# Reading a minibinder's interface with a Lysinibacillus phosphatase

The surface we are looking at is a short stretch of helix and neighbouring loop on a phosphatase from Lysinibacillus, where aromatic side chains lie among charged ones. A 76-residue minibinder covered it with its third and fourth helices.

Target sequence: MTTFYLVRHGETVWNKEHRLQGWLDSPLSENGILHAQKLGEQLKNIPFTAAYSSTSGRAKETLHYLTVGRKLAIHYEDDLREIFLGNWQGKTVEDIMVSNRFDYELYTHFPAQFVATHTESFGEVTERAMYTLKNIAKRYPHEHILIVSHGVTIKCMINAILERGIDQLWTAPHIEGTSVTIVERTEESWHVKVIGSTQHLQ

Starting binder: SDYEAWLADPDLDPDELLAAAEEALERYVRRARRRGKSRLAEEMAAFYQRYRQEFLDGNEAVFDDLKRFYRYFLNN

A model of the two together, with the target as the first chain:
């Protein structure tokens, strides 16, 4: 049984601006750093064997603050990156609602009807993310594994683990910055323990 | 059939598109109800009606979006 601790990166400058990042990047905000440090304290007694992070700077930065003072094998994986958002990357939601409103409303409200013409599809994100988790589970069949990734990617993982259609992708709860989702891989099945916990922020 | 040629016609009458879209929506809603998808169909209808009202209020930029709704209702 492999226990995954799926962490969304901390709040970034572009999150505060409501600016989409995808495969672009911005630094953690002061709150993003503080929240990552608080999570590190909450998780200090969990015997992580390894950590895997998205290659995005914001995820690496979050992992740094999570693991201060720990000696841990660290791996960086492109397949844990956020959804590629093509022409939307670097734009605010306000700008996108002016220039590409219909497709953005499908993306946010009707994900099963969203057509990925310049972005990754939700299916493509799901495939690369779940492949990565399954390979890690094979490598560490009895271990606790820390994963730092992104909001859409973690939603896709949860959705796949719960065997839900894409139409349910945005089902509550929201995945907050530094939130923790705990899932177990047992034999050939998944079990969700916790979704989107922010107990360290209480 | 060849509704794409009709939608591409530069002389396409907006009233004809709206009438066709309303008829396609009604059929889509009936099909969705038979498939147990009534909630999705209600949400899509409301989404369409917002764009339709914007067009009627003079926002001509949403006309191509109304064509996308028509395609959606025909194909779902």

The structures and outcomes are all predictions, with no measured affinity behind them. Each trial was made from, and compared with, the best design so far, which I will call the baseline.

## 1. L40R/Y51N

We begin with two mutations in the binder's helix 3. L40 rested against the target's F110, while Y51 hydrogen-bonded to the target's R101 and E105 and lay against R101 and F102.

The result was a large predicted loss, and the variant could not be placed reliably on the target. Asparagine probably lacked tyrosine's reach, and arginine put a charge at a nonpolar contact, but either could have been responsible.

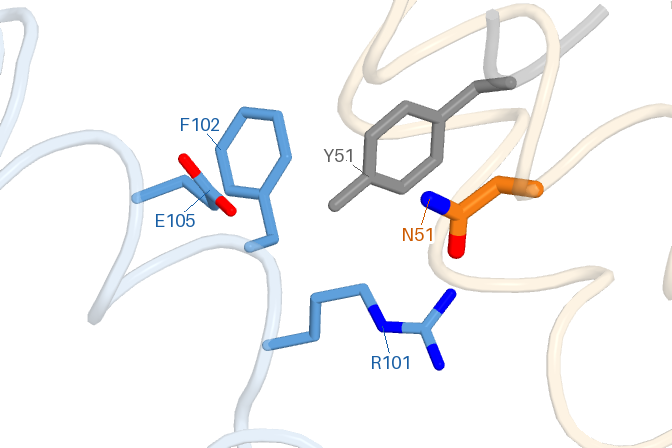
Y51N is shown with target R101, F102 and E105, with the old side chain gray, the new one orange and target residues blue. These views use one predicted model apiece and draw its polar contacts as dashes; the text counts only contacts that most of the models share.

## 2. E43R

The binder's E43, also in helix 3, leaned on the target's F110.

Replacing it with arginine was predicted to be advantageous, and E43R entered the baseline. R43 kept the F110 contact and added a hydrogen bond to the backbone of target H109. The likely explanation is that arginine can lie along a ring and still donate a hydrogen bond from its tip, which a charged glutamate cannot do.

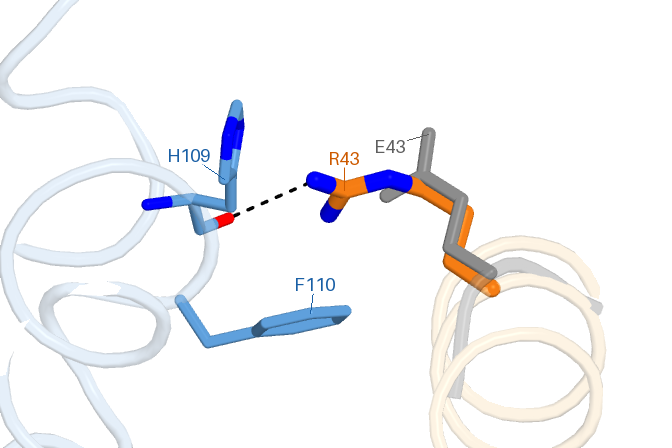
E43R is shown beside target H109 and F110.

## 3. M44K

Next door, the binder's M44 touched the target's F110 and Q113.

Lysine here was predicted to be very damaging, and no dependable binding arrangement emerged. Lysine is long and flexible like methionine, so I suspect its charge, which is costly to shield from water against a phenylalanine.

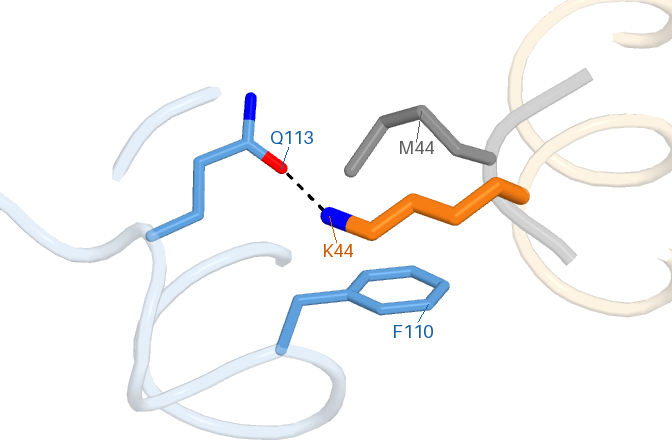
M44K is shown beside target F110 and Q113.

## 4. M44I/Y51E

This trial paired the binder's M44, against target F110 and Q113, with Y51, the hydrogen-bonding partner of target R101 and E105.

A large predicted loss followed, with the binder's position left uncertain. Isoleucine is hydrophobic but branches close to the backbone, and glutamate would replace a ring with a negative charge near E105. Both are plausible problems, and this pair did not separate them.

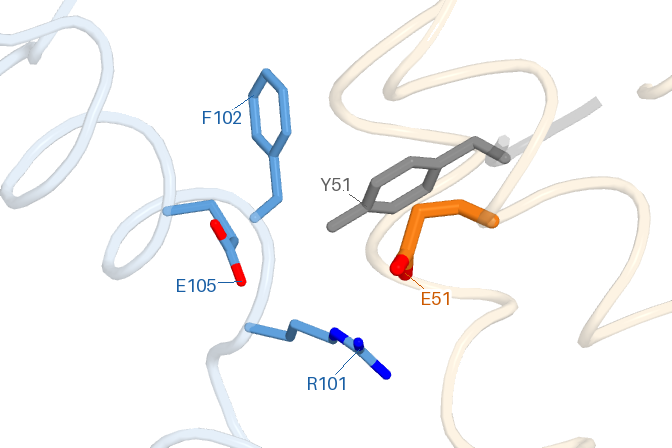
Y51E is shown with target R101, F102 and E105.

## 5. S1G/Y72I

The binder's S1, at the start of the chain, had no lasting contact with the target. Y72, in helix 4, lay against the target's Q113.

Together the mutations gave a large predicted gain, and both were carried forward. G1 stayed out of contact, I72 still touched Q113, and elsewhere the binder's K37 formed a salt bridge with target D167. A smaller side chain at 72 may have let the binder settle differently, though neither mutation was tested alone.

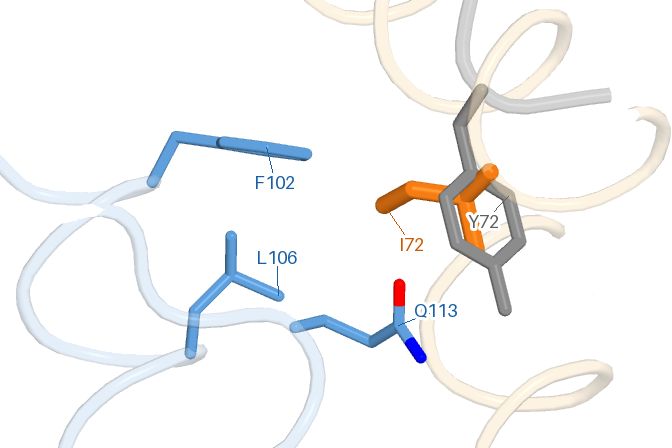
Y72I is shown with target F102, L106 and Q113.

## 6. L40F/Y51E

Now back to the binder's L40, against target F110, and Y51, against target R101, F102 and E105.

This combination was predicted to be very harmful, and it yielded no trustworthy complex. Y51E had now appeared in two large predicted losses with different partners. That casts suspicion on it, although the bulkier F40 might also have crowded F110.

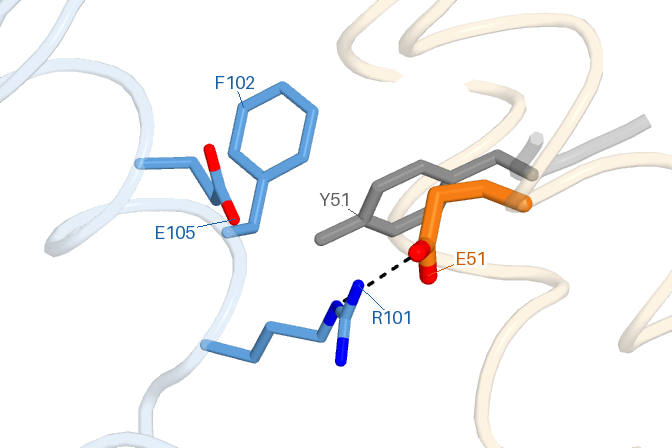
Y51E is shown among target R101, F102 and E105.

## 7. F69V

In helix 4, the binder's F69 sat against the target's F102.

Valine was predicted to be helpful, and F69V joined the baseline. V69 touched the same target residue, so the contacts alone do not explain the gain. Perhaps a compact side chain left more room for F102 among the binder residues around it.

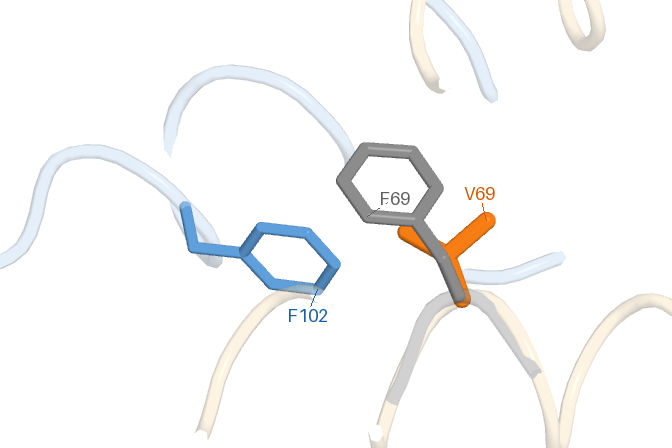
F69V is shown beside target F102.

## 8. N75S

The binder's N75, near the end of helix 4, made no persistent contact with the target.

Serine was predicted to be tolerated, with essentially no change, and the baseline kept N75. S75 found no partner either, as one might expect when one small polar residue replaces another outside the interface.

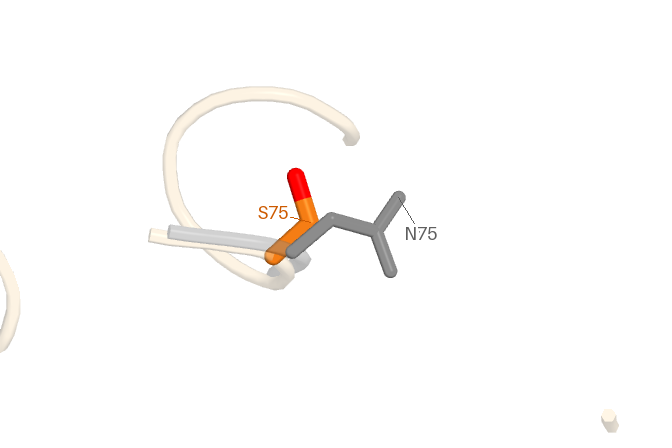
N75S is shown with no target residue near enough to be drawn.

## 9. D65E

The binder's D65, in helix 4, also bordered the target's F102. Glutamate keeps its charge and adds one methylene group.

That extra carbon brought a large predicted loss. E65 still touched F102, so no vanished contact accounts for it. The longer side chain may have crowded the ring or put its carboxylate in a less comfortable place.

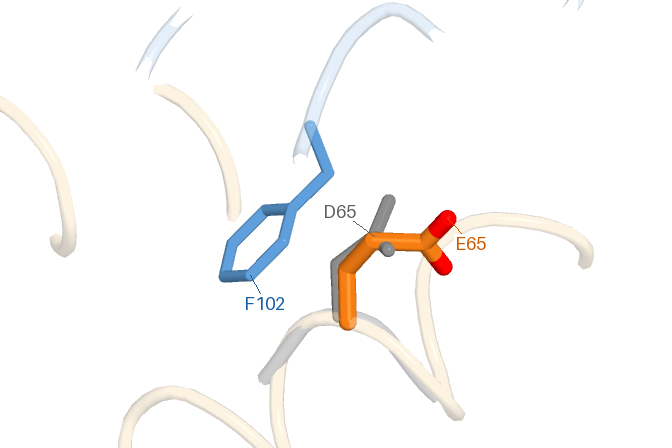
D65E is shown beside target F102.

## 10. E54I

In helix 3, the binder's E54 formed a salt bridge with the target's R101.

Isoleucine was predicted to be harmful, and the baseline stood. I54 had no sustained contact with the target. The simplest reading is that a useful charge pair was removed and the hydrophobic replacement offered nothing in return.

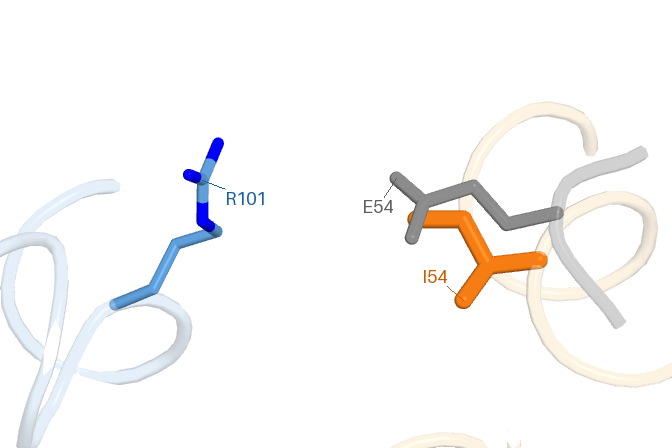
E54I is shown beside target R101.

## 11. R68I/I72H

Both of these positions lie in the binder's helix 4. R68 lay along the target's F102 and formed a salt bridge with D103, while I72, in the current baseline, touched target L106 and Q113.

The pair was predicted to be very damaging, leaving no reliable model of the bound state. Isoleucine cannot make the salt bridge, and histidine would bring a polar ring toward L106. Either or both may have mattered.

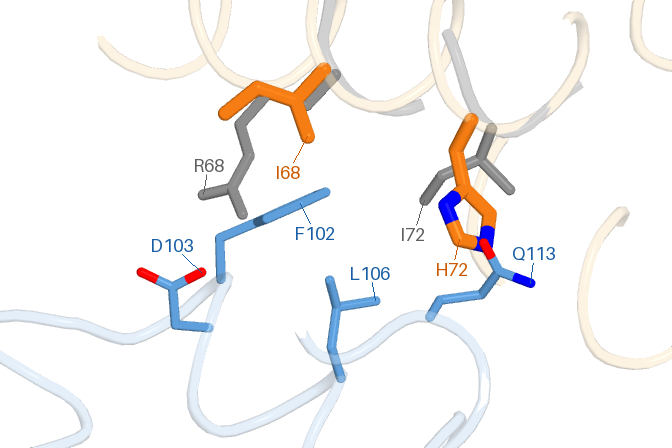
R68I and I72H are shown with target F102, D103, L106 and Q113, with the variant laid onto the earlier design's pose.

## 12. I72K

Here the binder's I72, against target L106 and Q113, was changed alone.

Lysine produced a large predicted loss, and the binder no longer had a well-defined placement. A charged side chain probably suited the nonpolar L106 poorly. Since the tyrosine and histidine variants also trailed isoleucine, albeit alongside other mutations, this position seems to favor a compact aliphatic residue.

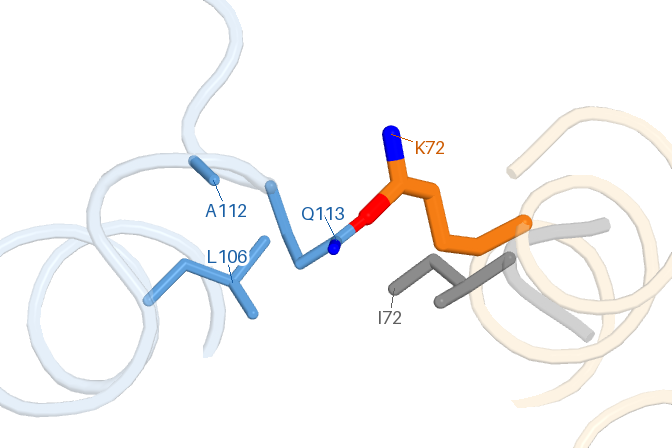
I72K is shown with target L106, A112 and Q113.

## 13. R50H/R68N

The binder's R50 only grazed the target's E105, whereas R68 engaged both F102 and D103.

Changing them together was predicted to be very harmful, and the modelled docking became unreliable. R68 had more to lose, since asparagine has neither its length nor its charge. Still, R68 was never mutated alone, so a contribution from R50H remains possible.

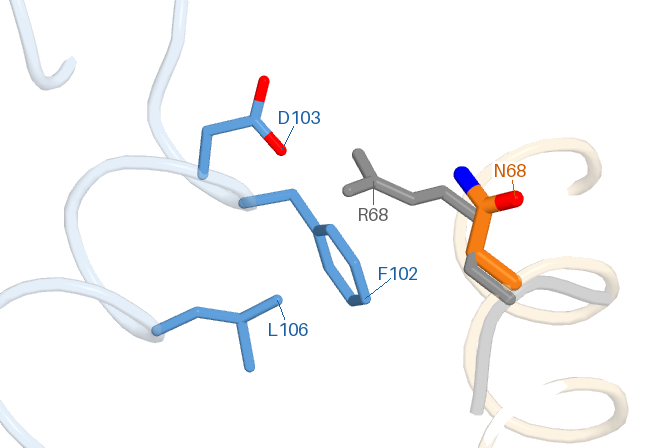
R68N is shown with target F102, D103 and L106.

## 14. M44V

We return to the binder's M44, which in this baseline rested on the target's F110.

With valine came a large predicted loss and no convincing bound arrangement. No charge was introduced this time, so being hydrophobic was apparently not enough. Taking lysine, isoleucine and valine together, I infer that this position suits a long, unbranched, uncharged side chain.

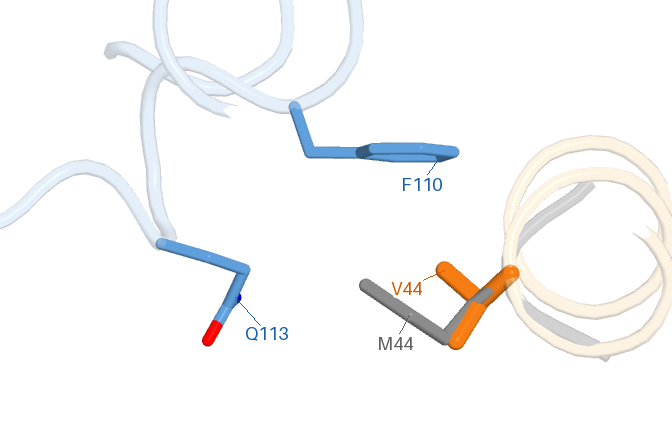
M44V is shown beside target F110 and Q113.

## 15. F47L/V69F

The binder's F47 sat in the middle of the interface, touching target F102, E105, L106 and F110. V69, against F102, went back to its original phenylalanine.

The outcome was a predicted loss. L47 kept E105 and F110 but lost F102 and L106, F69 touched F102, and the binder's Y51 now also packed against E105. Leucine seemed too small to span the patch, but this trial also undid a predicted gain, so F47L cannot simply be blamed.

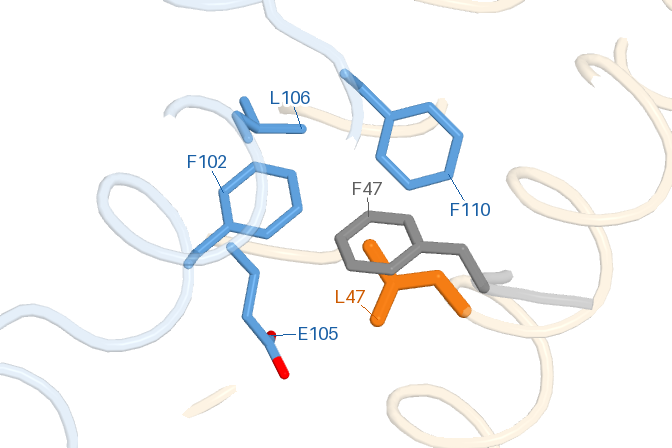
F47L is shown with target F102, E105, L106 and F110.

## 16. L40Q/Y51F

The binder's L40 covered target F110, and Y51 combined ring contacts to R101 and F102 with hydrogen bonds to R101 and E105.

These mutations were predicted to be very damaging. Q40 merely brushed target F110 and D167, while F51 kept the ring contacts and lost the hydrogen bonds. That suggests a role for the tyrosine hydroxyl, although the weakened contact at 40 could also explain the loss.

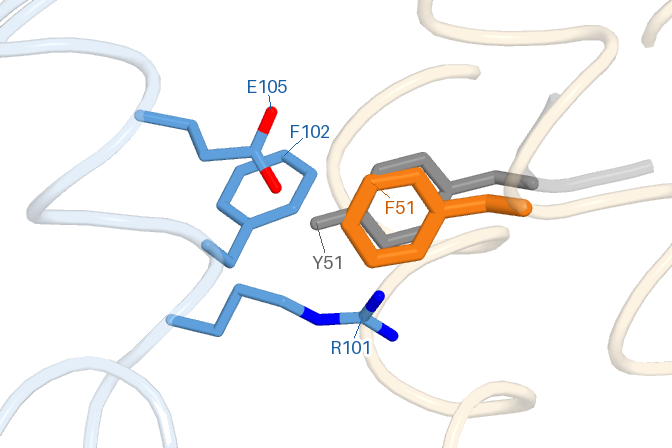
Y51F is shown with target R101, F102 and E105.

## 17. K37A

The binder's K37, in a loop, held the salt bridge to target D167 that had appeared in trial 5.

Alanine was predicted to be harmful, and K37 stayed. A37 made no lasting contact with the target, which suggests that this charge pair contributed despite lying at the edge of the interface.

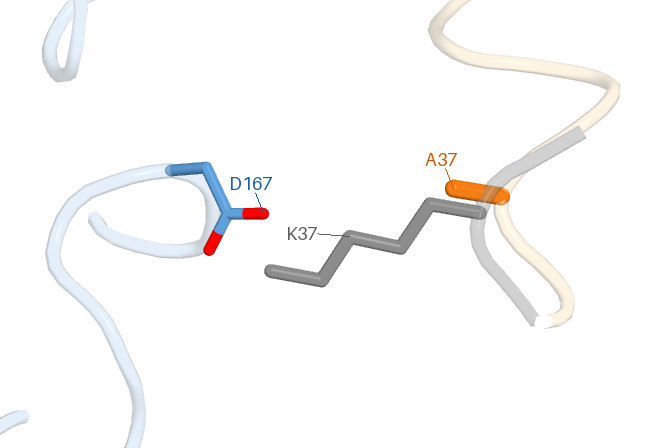
K37A is shown beside target D167.

## What this target wants from a binder

The best design carried S1G/E43R/F69V/Y72I. It was a large predicted gain over the start, with a confidently modelled interface that also included a hydrogen bond from the binder's N76 to target Q113.

Final binder: GDYEAWLADPDLDPDELLAAAEEALERYVRRARRRGKSRLAERMAAFYQRYRQEFLDGNEAVFDDLKRVYRIFLNN

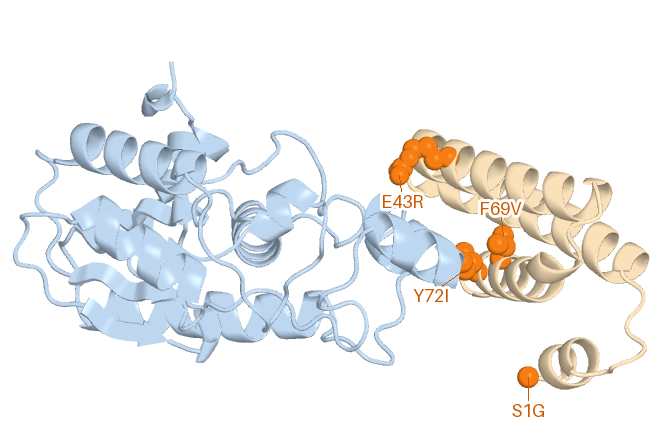
The final complex is shown with the target pale blue, the binder pale orange and the side chains that differ from the start as orange spheres.

The predictions favor a closely fitted hydrophobic cover for the target's F102, L106 and F110. On the binder, that means an aromatic F47 in the centre, L40 and a flexible M44 against F110, and compact aliphatic residues at 69 and 72. Beside F102, the short D65 was preferred to glutamate.

Around that cover, they favor specific polar partners: binder R43 for the backbone of target H109, Y51 for R101 and E105, E54 for R101, R68 for D103, and K37 for D167. The evidence for L40, F47, Y51 and R68 is less direct, because each was changed only in combination.

The predictions argue against lysine at 44 or 72, a short branched residue at 44, extra bulk at 65 or 69, and giving up the salt bridges or the hydrogen-bonding ring at 51.